The starting design is a nanobody that uses all three CDR loops and part of its framework to cover a patch of strands and loops on its target, the Ssb-like OB fold of a single-stranded DNA-binding protein from a Candidatus Heimdallarchaeota archaeon. Every structure and effect described here is a model's prediction, with no experimental test behind it.

Target sequence: MKIENLQPEANFDELKVRVVSKDGPREVQSRDRTLYVWDVLVVDETGSTVLTLWGRDAAEEYKIGQVISIQNGWCKMFRDKKQISLGKVGKIFPADDDPNIPTKVPE

Starting nanobody: EVQLVESGGGLVQPGGSLRLSCVGSGRTDDIFSMGWYRQAPGQEPEFLARISPDGSTYYADSVKGRFTISRDLAKSTVYLQMDYLKPEDTAVYYCNAELYPSPDFAWGQGTQVTVSS

Here is the predicted structure of the unmutated complex.
């Protein structure tokens, strides 16, 4: 599975991607609670997408330049762009570096 | 807990229109987005439309131009206007709500739409 093959409103089994940037945390106010969200920009050889992580410290363990495996995630469409997240069952694992995966968003 | 109840289904002739409604109750402040799916017998559920918190919408190619999602935030209600209906639109139509922190989903019980001469 590659970023270009993601289907909106569907689960994906695995993406192997590199972390390009981390933006957050930002607050999201639900009526009686404050939630925190990170937007993590990730790439593979086919494109880029935003990985949404929930939690004040949710992105801290992932370093810029790190290759990760995102397993059992979810893809949605927002403002004509695909975005991904973990949901209840998704997990992130470290992965071995892969020189075929770019370090920047492809032009 | 979020509860969703769909209504507005029924029998309609090809070329006709229906408007479905889905009313949310319970912890409706936990709702991030609302959407519609359908399922015909023996088939997998098909995504149709979603409306996001900022009002932006996304449609499946199969219904783009014929179906319109809209909402009334004060009533925690989402609508699906279905125009130019075809026999292949026959299915049970389900409302769903994506909950914070996303994605987590609540589903309605469904409403039957039958398009037949």
């Amino acid at each position: 599975m590659k970023i270009e093959n993601l289907q909106p409103e569907a689960n994906f089994d695995e993406l192997k991607v590199r972390v390009v940037s981390k933006d957050g945390p930002r607050e999201v106010q639900s009526r009686d609670r404050t939630l925190y969200v990170w937007d993590v920009l990730v790439v593979d050889e086919t494109g880029s997408t935003v990985l949404t992580l929930w939690g004040r410290d949710a992105a801290e363990e992932y370093k810029i330049g790190q290759v990760i495996s995102i397993q059992n995630g979810w893809c949605k469409m927002f403002r004509d762009k695909k975005q991904i997240s973990l949901g209840k069952v998704g997990k992130i694992f470290p992965a071995d570096d892969d020189p075929n995966i770019p370090t920047k968003v492809p032009e | 807990e979020v509860q969703l109840v769909e209504s507005g289904g029924g029998l309609v002739q090809p070329g006709g229109s229906l408007r479905l409604s889905c009313v949310g109750s319970g912890r409706t402040d936990d709702i991030f987005s609302m959407g519609w799916y359908r399922q015909a017998p023996g088939q997998e559920p098909e995504f149709l439309a979603r409306i996001s918190p900022d009002g932006s919408t996304y449609y499946a190619d199969s219904v783009k131009g014929r179906f319109t999602i809209s909402r009334d935030l004060a009533k925690s209600t989402v609508y699906l206007q279905m125009d130019y209906l075809k026999p292949e639109d026959t299915a049970v139509y389900y409302c769903n709500a994506e909950l914070y922190p996303s994605p987590d989903f609540a589903w309605g019980q469904g409403t039957q739409v039958t398009v037949s001469s």

Numbering is sequential along each chain, with no antibody scheme applied. The binder's CDR1 lies by the target's Ser30, Arg31 and Arg33. CDR2 and the nearby framework surround the target's Glu9 and reach its Phe78 and Arg79, while CDR3 spans the target's Trp54 and Trp74 and pairs with its Lys76 and Lys88. All substitutions are in the binder, made to the best design so far.

Round 1 changes Arg50 to His and Asp54 to Trp, and predicted binding is much weaker. Originally these CDR2 residues form salt bridges with the target's Glu9 and Arg79, respectively. Histidine is shorter and mostly neutral, and tryptophan is bulky and uncharged, so both bridges are probably lost. The variant has no reliable pose in which to check this.

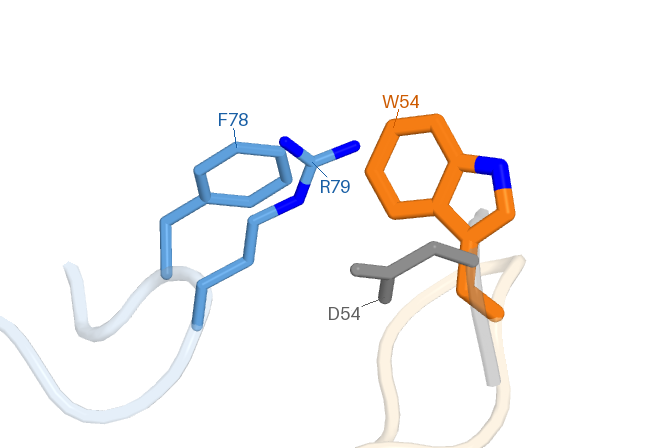
Asp54 to Trp beside the target's Phe78 and Arg79, with the old side chain gray, the new one orange and target residues blue. Only one of the repeated predictions is pictured each time, with dashes for its possible hydrogen bonds; a bond that most other predictions lack is treated as absent in the text.

In round 2, Phe32 to Asp with Pro103 to Tyr is predicted to destabilize the complex greatly. Asp32 gains a salt bridge to the target's Lys76, which the phenylalanine only grazes. However, Pro103 rests against the target's Trp74 and Gly87, whereas the tyrosine merely brushes Gly87 and Lys88. Hydrogen bonds to the target's Ser30 and Trp54 and a contact with its Val28 also disappear, suggesting that the loops sit less well.

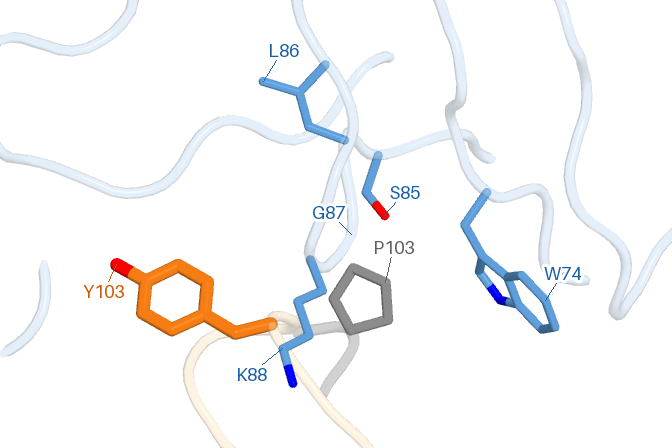
Pro103 to Tyr near the target's Trp74, Gly87 and Lys88.

Round 3 tries Asp29 to Asn and Tyr58 to Asn; the modelled interaction gets far weaker. The amide at 29 cannot keep the aspartate's salt bridge to the target's Arg31, and the one at 58 is too small to replace a ring lying across the target's Pro8, Glu9 and Met77. Either loss might explain why the binder can no longer be placed with confidence.

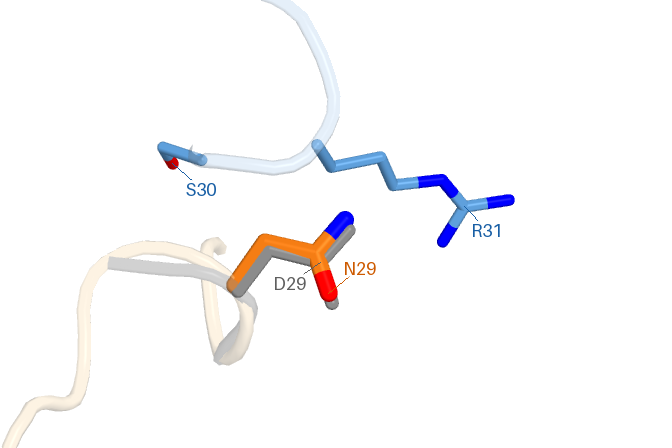
Asp29 to Asn, overlaid on the earlier pose by the target's Ser30 and Arg31.

With Ser52 to Trp and Pro103 to Thr, the round 4 variant is predicted to bind much more weakly. Ser52 already touches the target's Phe78, so a tryptophan may not fit, and threonine removes the proline's restraint on CDR3 beside the target's Trp74. The new contacts are uncertain.

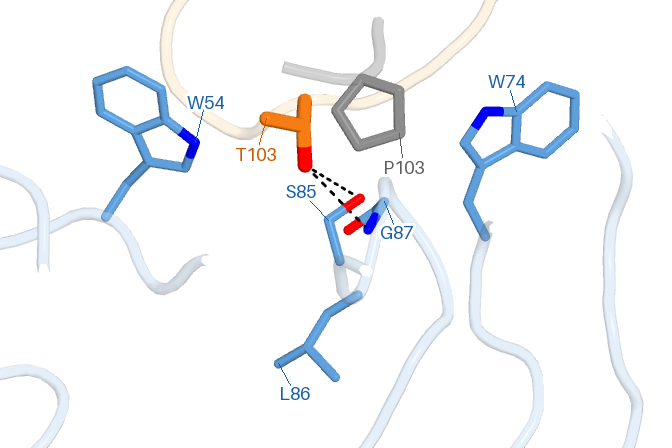
Pro103 to Thr near the target's Trp74 and Gly87.

Round 5 pairs Tyr58 to Gln with Phe105 to Gln and is predicted to weaken binding sharply. Two rings give way to flexible polar chains, one over the target's Pro8 and Met77 and the other against its Trp74. No convincing pose emerges, plausibly because those surfaces need nonpolar cover.

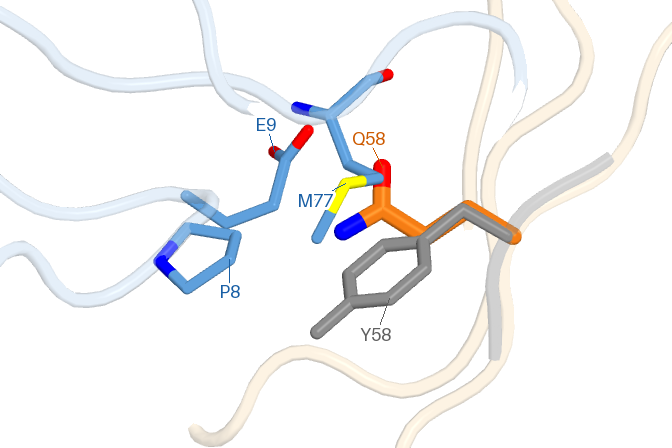
Tyr58 to Gln, overlaid on the earlier pose by the target's Pro8, Glu9 and Met77.

Ser56 to Thr and Pro103 to Ala make up round 6, where predicted binding is far weaker. Ser56 only skims the target's Phe78 and Arg79, while alanine offers the target's Trp74 less surface than proline and loosens the loop. These are modest changes, and the contacts do not account for a complete loss of confidence in the pose.

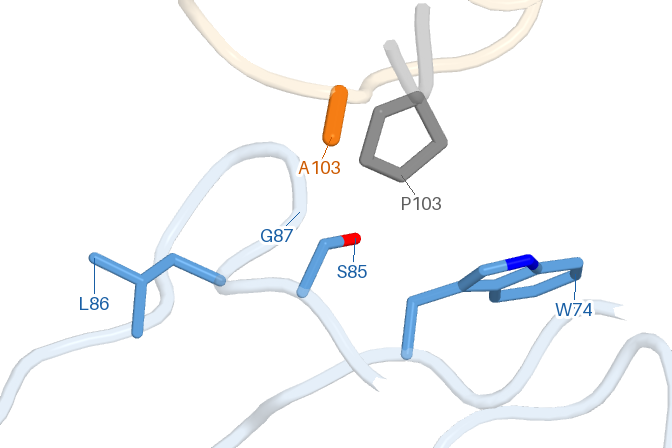
Pro103 to Ala near the target's Trp74 and Gly87.

For round 7, Phe32 to Ile with Pro103 to Phe, the modelled interaction gets much weaker. Position 32, at the edge of the target's Lys76, stays hydrophobic, and position 103 gains a large ring next to the target's Gly87. With the binder's placement unresolved, I can't tell whether that ring finds room.

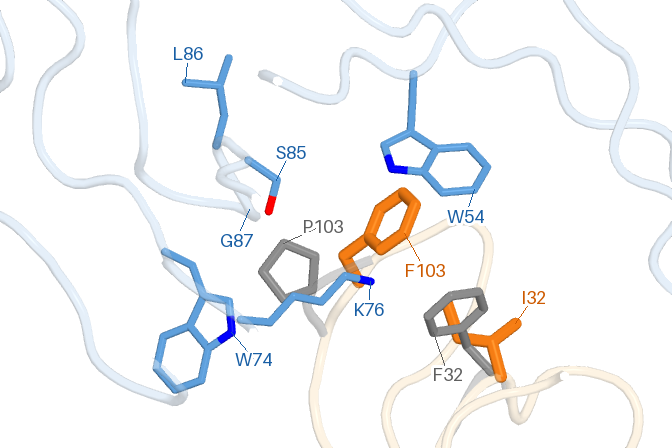
Pro103 to Phe and Phe32 to Ile, overlaid on the earlier pose near the target's Trp74, Lys76 and Gly87.

Round 8 combines Asp29 to Gln and Arg50 to Trp, which is predicted to destabilize the complex severely. This removes the charges that pair with the target's Arg31 and Glu9, and no trustworthy pose remains. As in round 1, Glu9 is left without its positive partner, a plausible common cause.

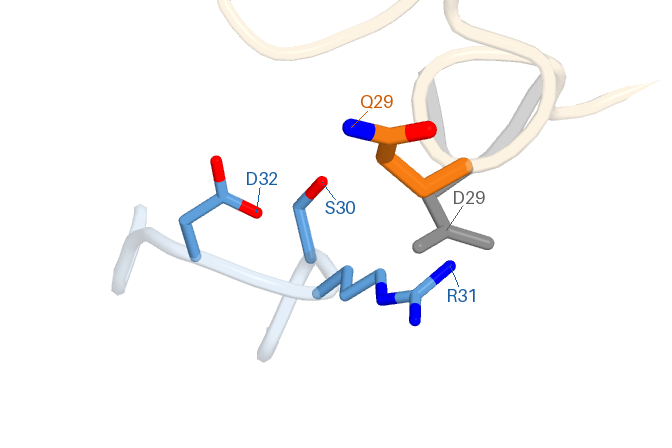
Asp29 to Gln, overlaid on the earlier pose by the target's Ser30, Arg31 and Asp32.

In round 9, Asp30 to Asn plus Ser102 to Ala is predicted to weaken binding. Asn30 keeps the hydrogen bond to the target's Ser30, and Ala102 keeps the backbone bond to its Trp54. The contacts therefore leave the drop unexplained, although losing a negative charge near the target's arginines could contribute.

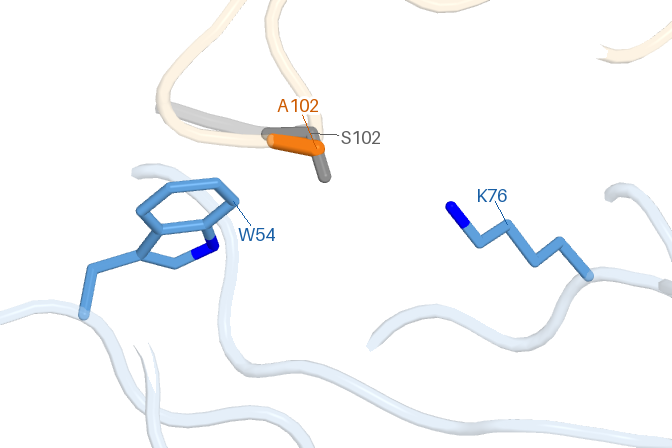
Ser102 to Ala near the target's Trp54 and Lys76.

The round 10 variant, with Tyr58 to Ser and Asp104 to Thr, is predicted to bind far more weakly. Serine cannot span the target's Pro8, Glu9 and Met77, and threonine cannot replace the salt bridge to its Lys88. The model settles on no clear arrangement, perhaps because CDR2 and CDR3 both lose a foothold.

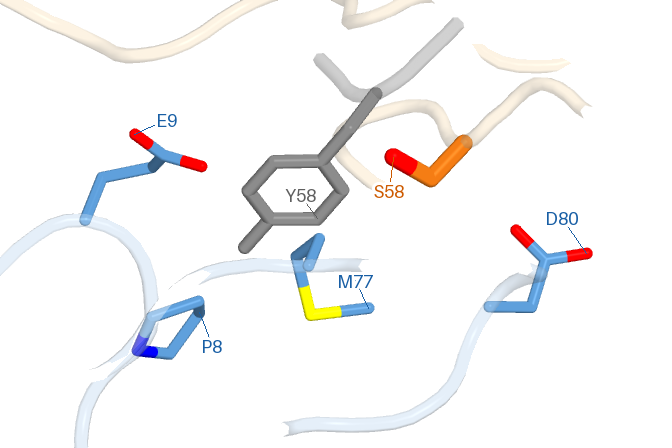
Tyr58 to Ser near the target's Pro8, Glu9 and Met77.

Round 11 takes Tyr100 to Asn and Phe105 to Tyr, and predicted binding is much weaker. Tyr100 lies against the target's Val28, Leu35 and Trp54, a patch that asparagine is probably too short to cover. Tyr105 brings a hydroxyl toward the target's Trp74, but the pose is too doubtful to judge its fit.

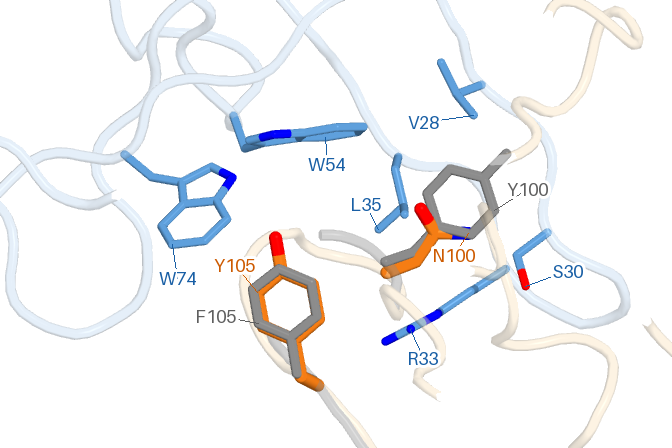
Tyr100 to Asn and Phe105 to Tyr, overlaid on the earlier pose by the target's Leu35, Trp54 and Trp74.

Phe32 to Arg and Tyr100 to Gly, in round 12, are predicted to weaken binding greatly. Glycine leaves no side chain to meet the target's Trp54, and arginine puts a positive charge near its Lys76. Either could be why the binder finds no dependable position. The starting design remains the best design so far.

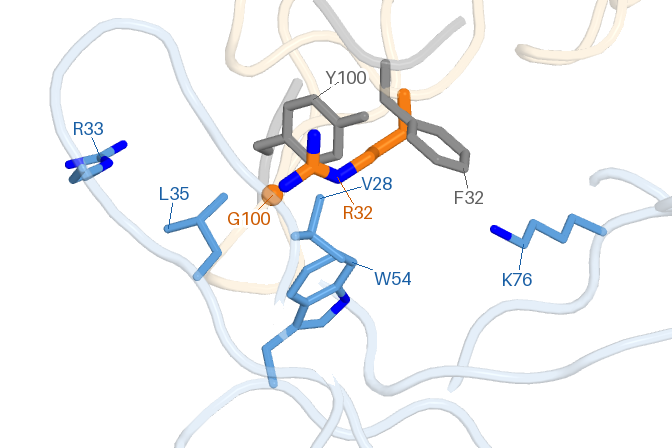
Tyr100 to Gly and Phe32 to Arg near the target's Leu35, Trp54 and Lys76.

Round 13 changes Tyr100 to Arg and Pro103 to Tyr, and the modelled interaction gets stronger. Arg100 gives up the target's Val28 and Leu35 but still lies against Trp54 and keeps the backbone bond to Arg33. Tyr103 leaves the target's Trp74 and nestles among its Trp54, Ser85, Leu86 and Gly87, hydrogen bonding to the Trp54 backbone and making a backbone-to-backbone bond with Lys88.

Other contacts shift too. The binder's Thr28 now hydrogen bonds to the target's Arg31, Phe32 meets Trp54 and Arg50 reaches Trp74, while the binder's Pro101 and Ser102 let go of Trp54 and its Asp30 loses Ser30. The same Tyr103 makes little contact in round 2, so its fit seems to depend on the surrounding residues. Both substitutions carry forward.

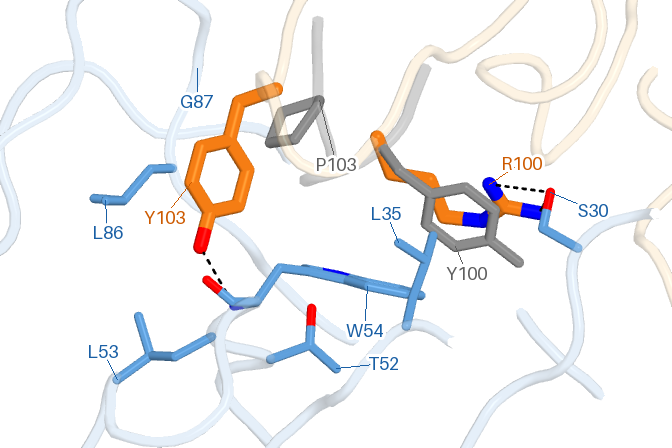
Pro103 to Tyr and Tyr100 to Arg near the target's Trp54, Leu86 and Gly87, with the old binder laid onto the new pose.

Round 14 adds Arg100 to Gln and Phe105 to Leu, and the result is predicted to bind much more weakly. Glutamine has less length to lay along the target's Trp54, and leuccine offers no aromatic face to its Trp74. Thinner contact with both tryptophans is a reasonable guess, though the pose is unreliable.

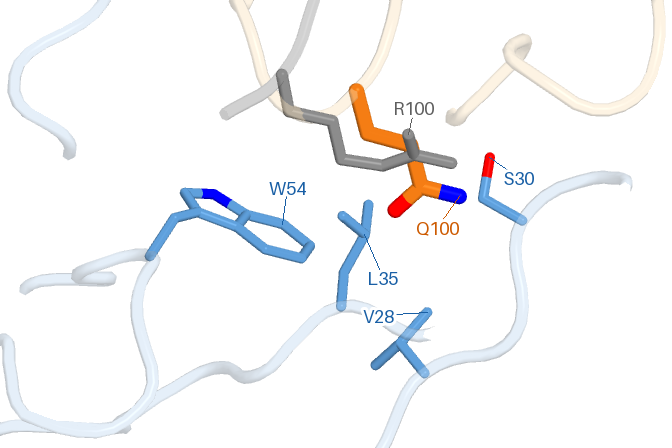
Arg100 to Gln near the target's Leu35 and Trp54.

In round 15, Arg27 to Lys with Asp104 to Glu is predicted to destabilize the complex greatly. Lysine keeps the like charge near the target's Arg33, and glutamate lengthens the acid that pairs with its Lys88. That salt bridge may need the shorter reach, but there is no credible pose to confirm it.

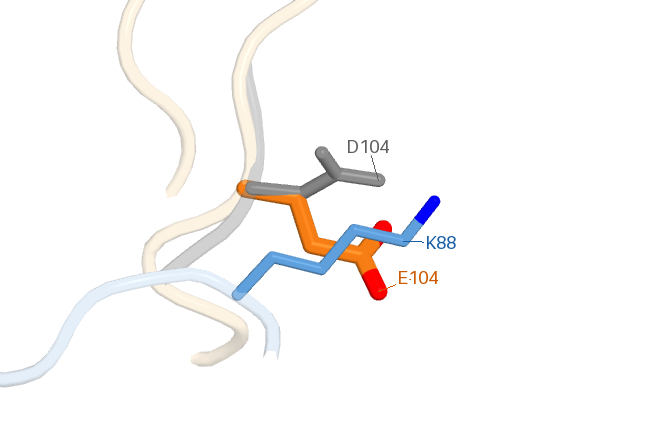
Asp104 to Glu, overlaid on the earlier pose by the target's Lys88.

Round 16 brings Glu98 to Arg and Arg100 to Ile; predicted binding is far weaker. Glu98 touches the target's Trp74 and forms a salt bridge with its Lys76, so reversing the charge probably turns attraction into repulsion. The short, branched isoleucine may also reach the target's Trp54 poorly. Where this variant sits is unclear.

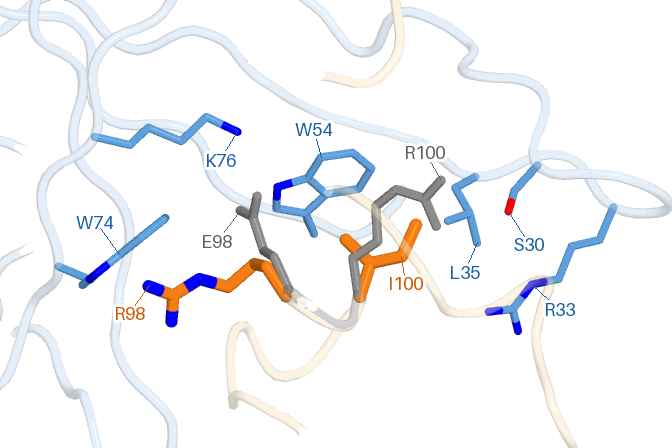
Glu98 to Arg and Arg100 to Ile, overlaid on the earlier pose by the target's Trp54, Trp74 and Lys76.

Asp29 to Gly with Phe32 to Met, in round 17, is predicted to strengthen binding. Since round 13, Asp29 has touched the target's Arg31 and Arg33 without a salt bridge, while sitting close to the target's negative Asp32. Glycine sheds those contacts and the like-charge pairing, retaining a backbone bond to the target's Ser30. Met32 takes over the phenylalanine's contact with the target's Trp54. Relieved repulsion or a more adaptable fit could explain the gain, and both substitutions join the best design so far.

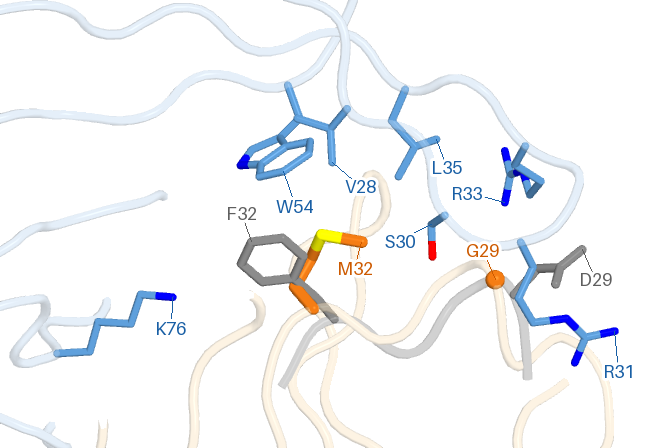
Asp29 to Gly and Phe32 to Met near the target's Ser30, Arg31, Arg33 and Trp54.

With Tyr58 to Phe and Asp104 to Gln in round 18, the modelled interaction gets much weaker. Position 58 keeps its ring for the target's Pro8, Glu9 and Met77 but loses its hydroxyl, and position 104 loses the charge that pairs with the target's Lys88. The pose becomes uncertain, and the two effects cannot be separated.

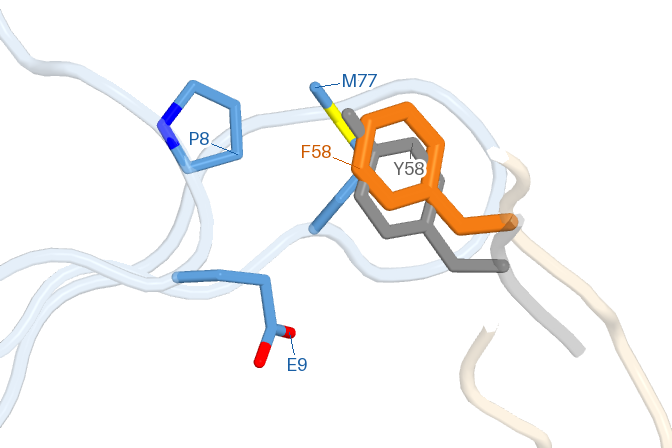
Tyr58 to Phe near the target's Pro8, Glu9 and Met77.

The best design overall comes from round 17 and carries Asp29 to Gly, Phe32 to Met, Tyr100 to Arg and Pro103 to Tyr. Its predicted binding is much stronger than the starting design's, with a confidently modelled interface in which the binder's Asp30 forms a salt bridge with the target's Arg33 and its Arg100 hydrogen bonds to the target's Ser85.

Final nanobody: EVQLVESGGGLVQPGGSLRLSCVGSGRTGDIMSMGWYRQAPGQEPEFLARISPDGSTYYADSVKGRFTISRDLAKSTVYLQMDYLKPEDTAVYYCNAELRPSYDFAWGQGTQVTVSS

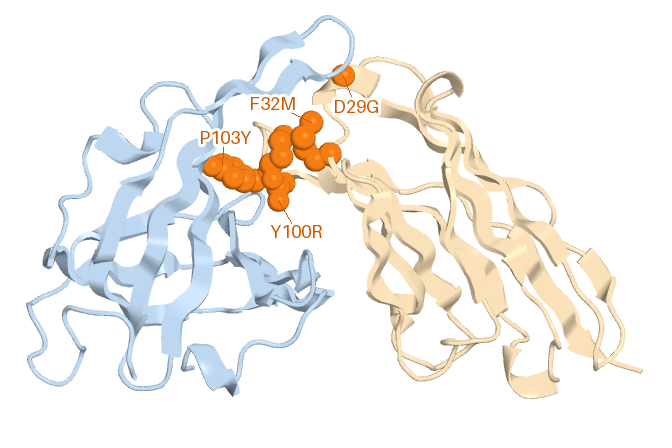
The whole final complex, with the target pale blue, the binder pale orange and the side chains that differ from the start as orange spheres.

The predictions favor a binder that answers this target's charges and covers its two tryptophans. That means Arg50 for the target's Glu9, and acids at binder positions 30, 54, 98 and 104 for the target's Arg33, Arg79, Lys76 and Lys88. Tyr58 covers the target's Pro8 and Met77, and Phe105 meets its Trp74. Around the target's Trp54, the favored combination is a long Arg100, a flexible nonpolar Met32 and a Tyr103 that both packs and hydrogen bonds, with glycine at 29 in the neighboring stretch of CDR1.

The predictions argue against neutralizing or reversing those charges, lengthening Asp104, shortening position 100, replacing the residues at 58 and 105, or crowding position 52. Every round changes two residues, so these preferences are inferred from pairs, and a side chain such as Tyr103 is best judged together with its neighbors.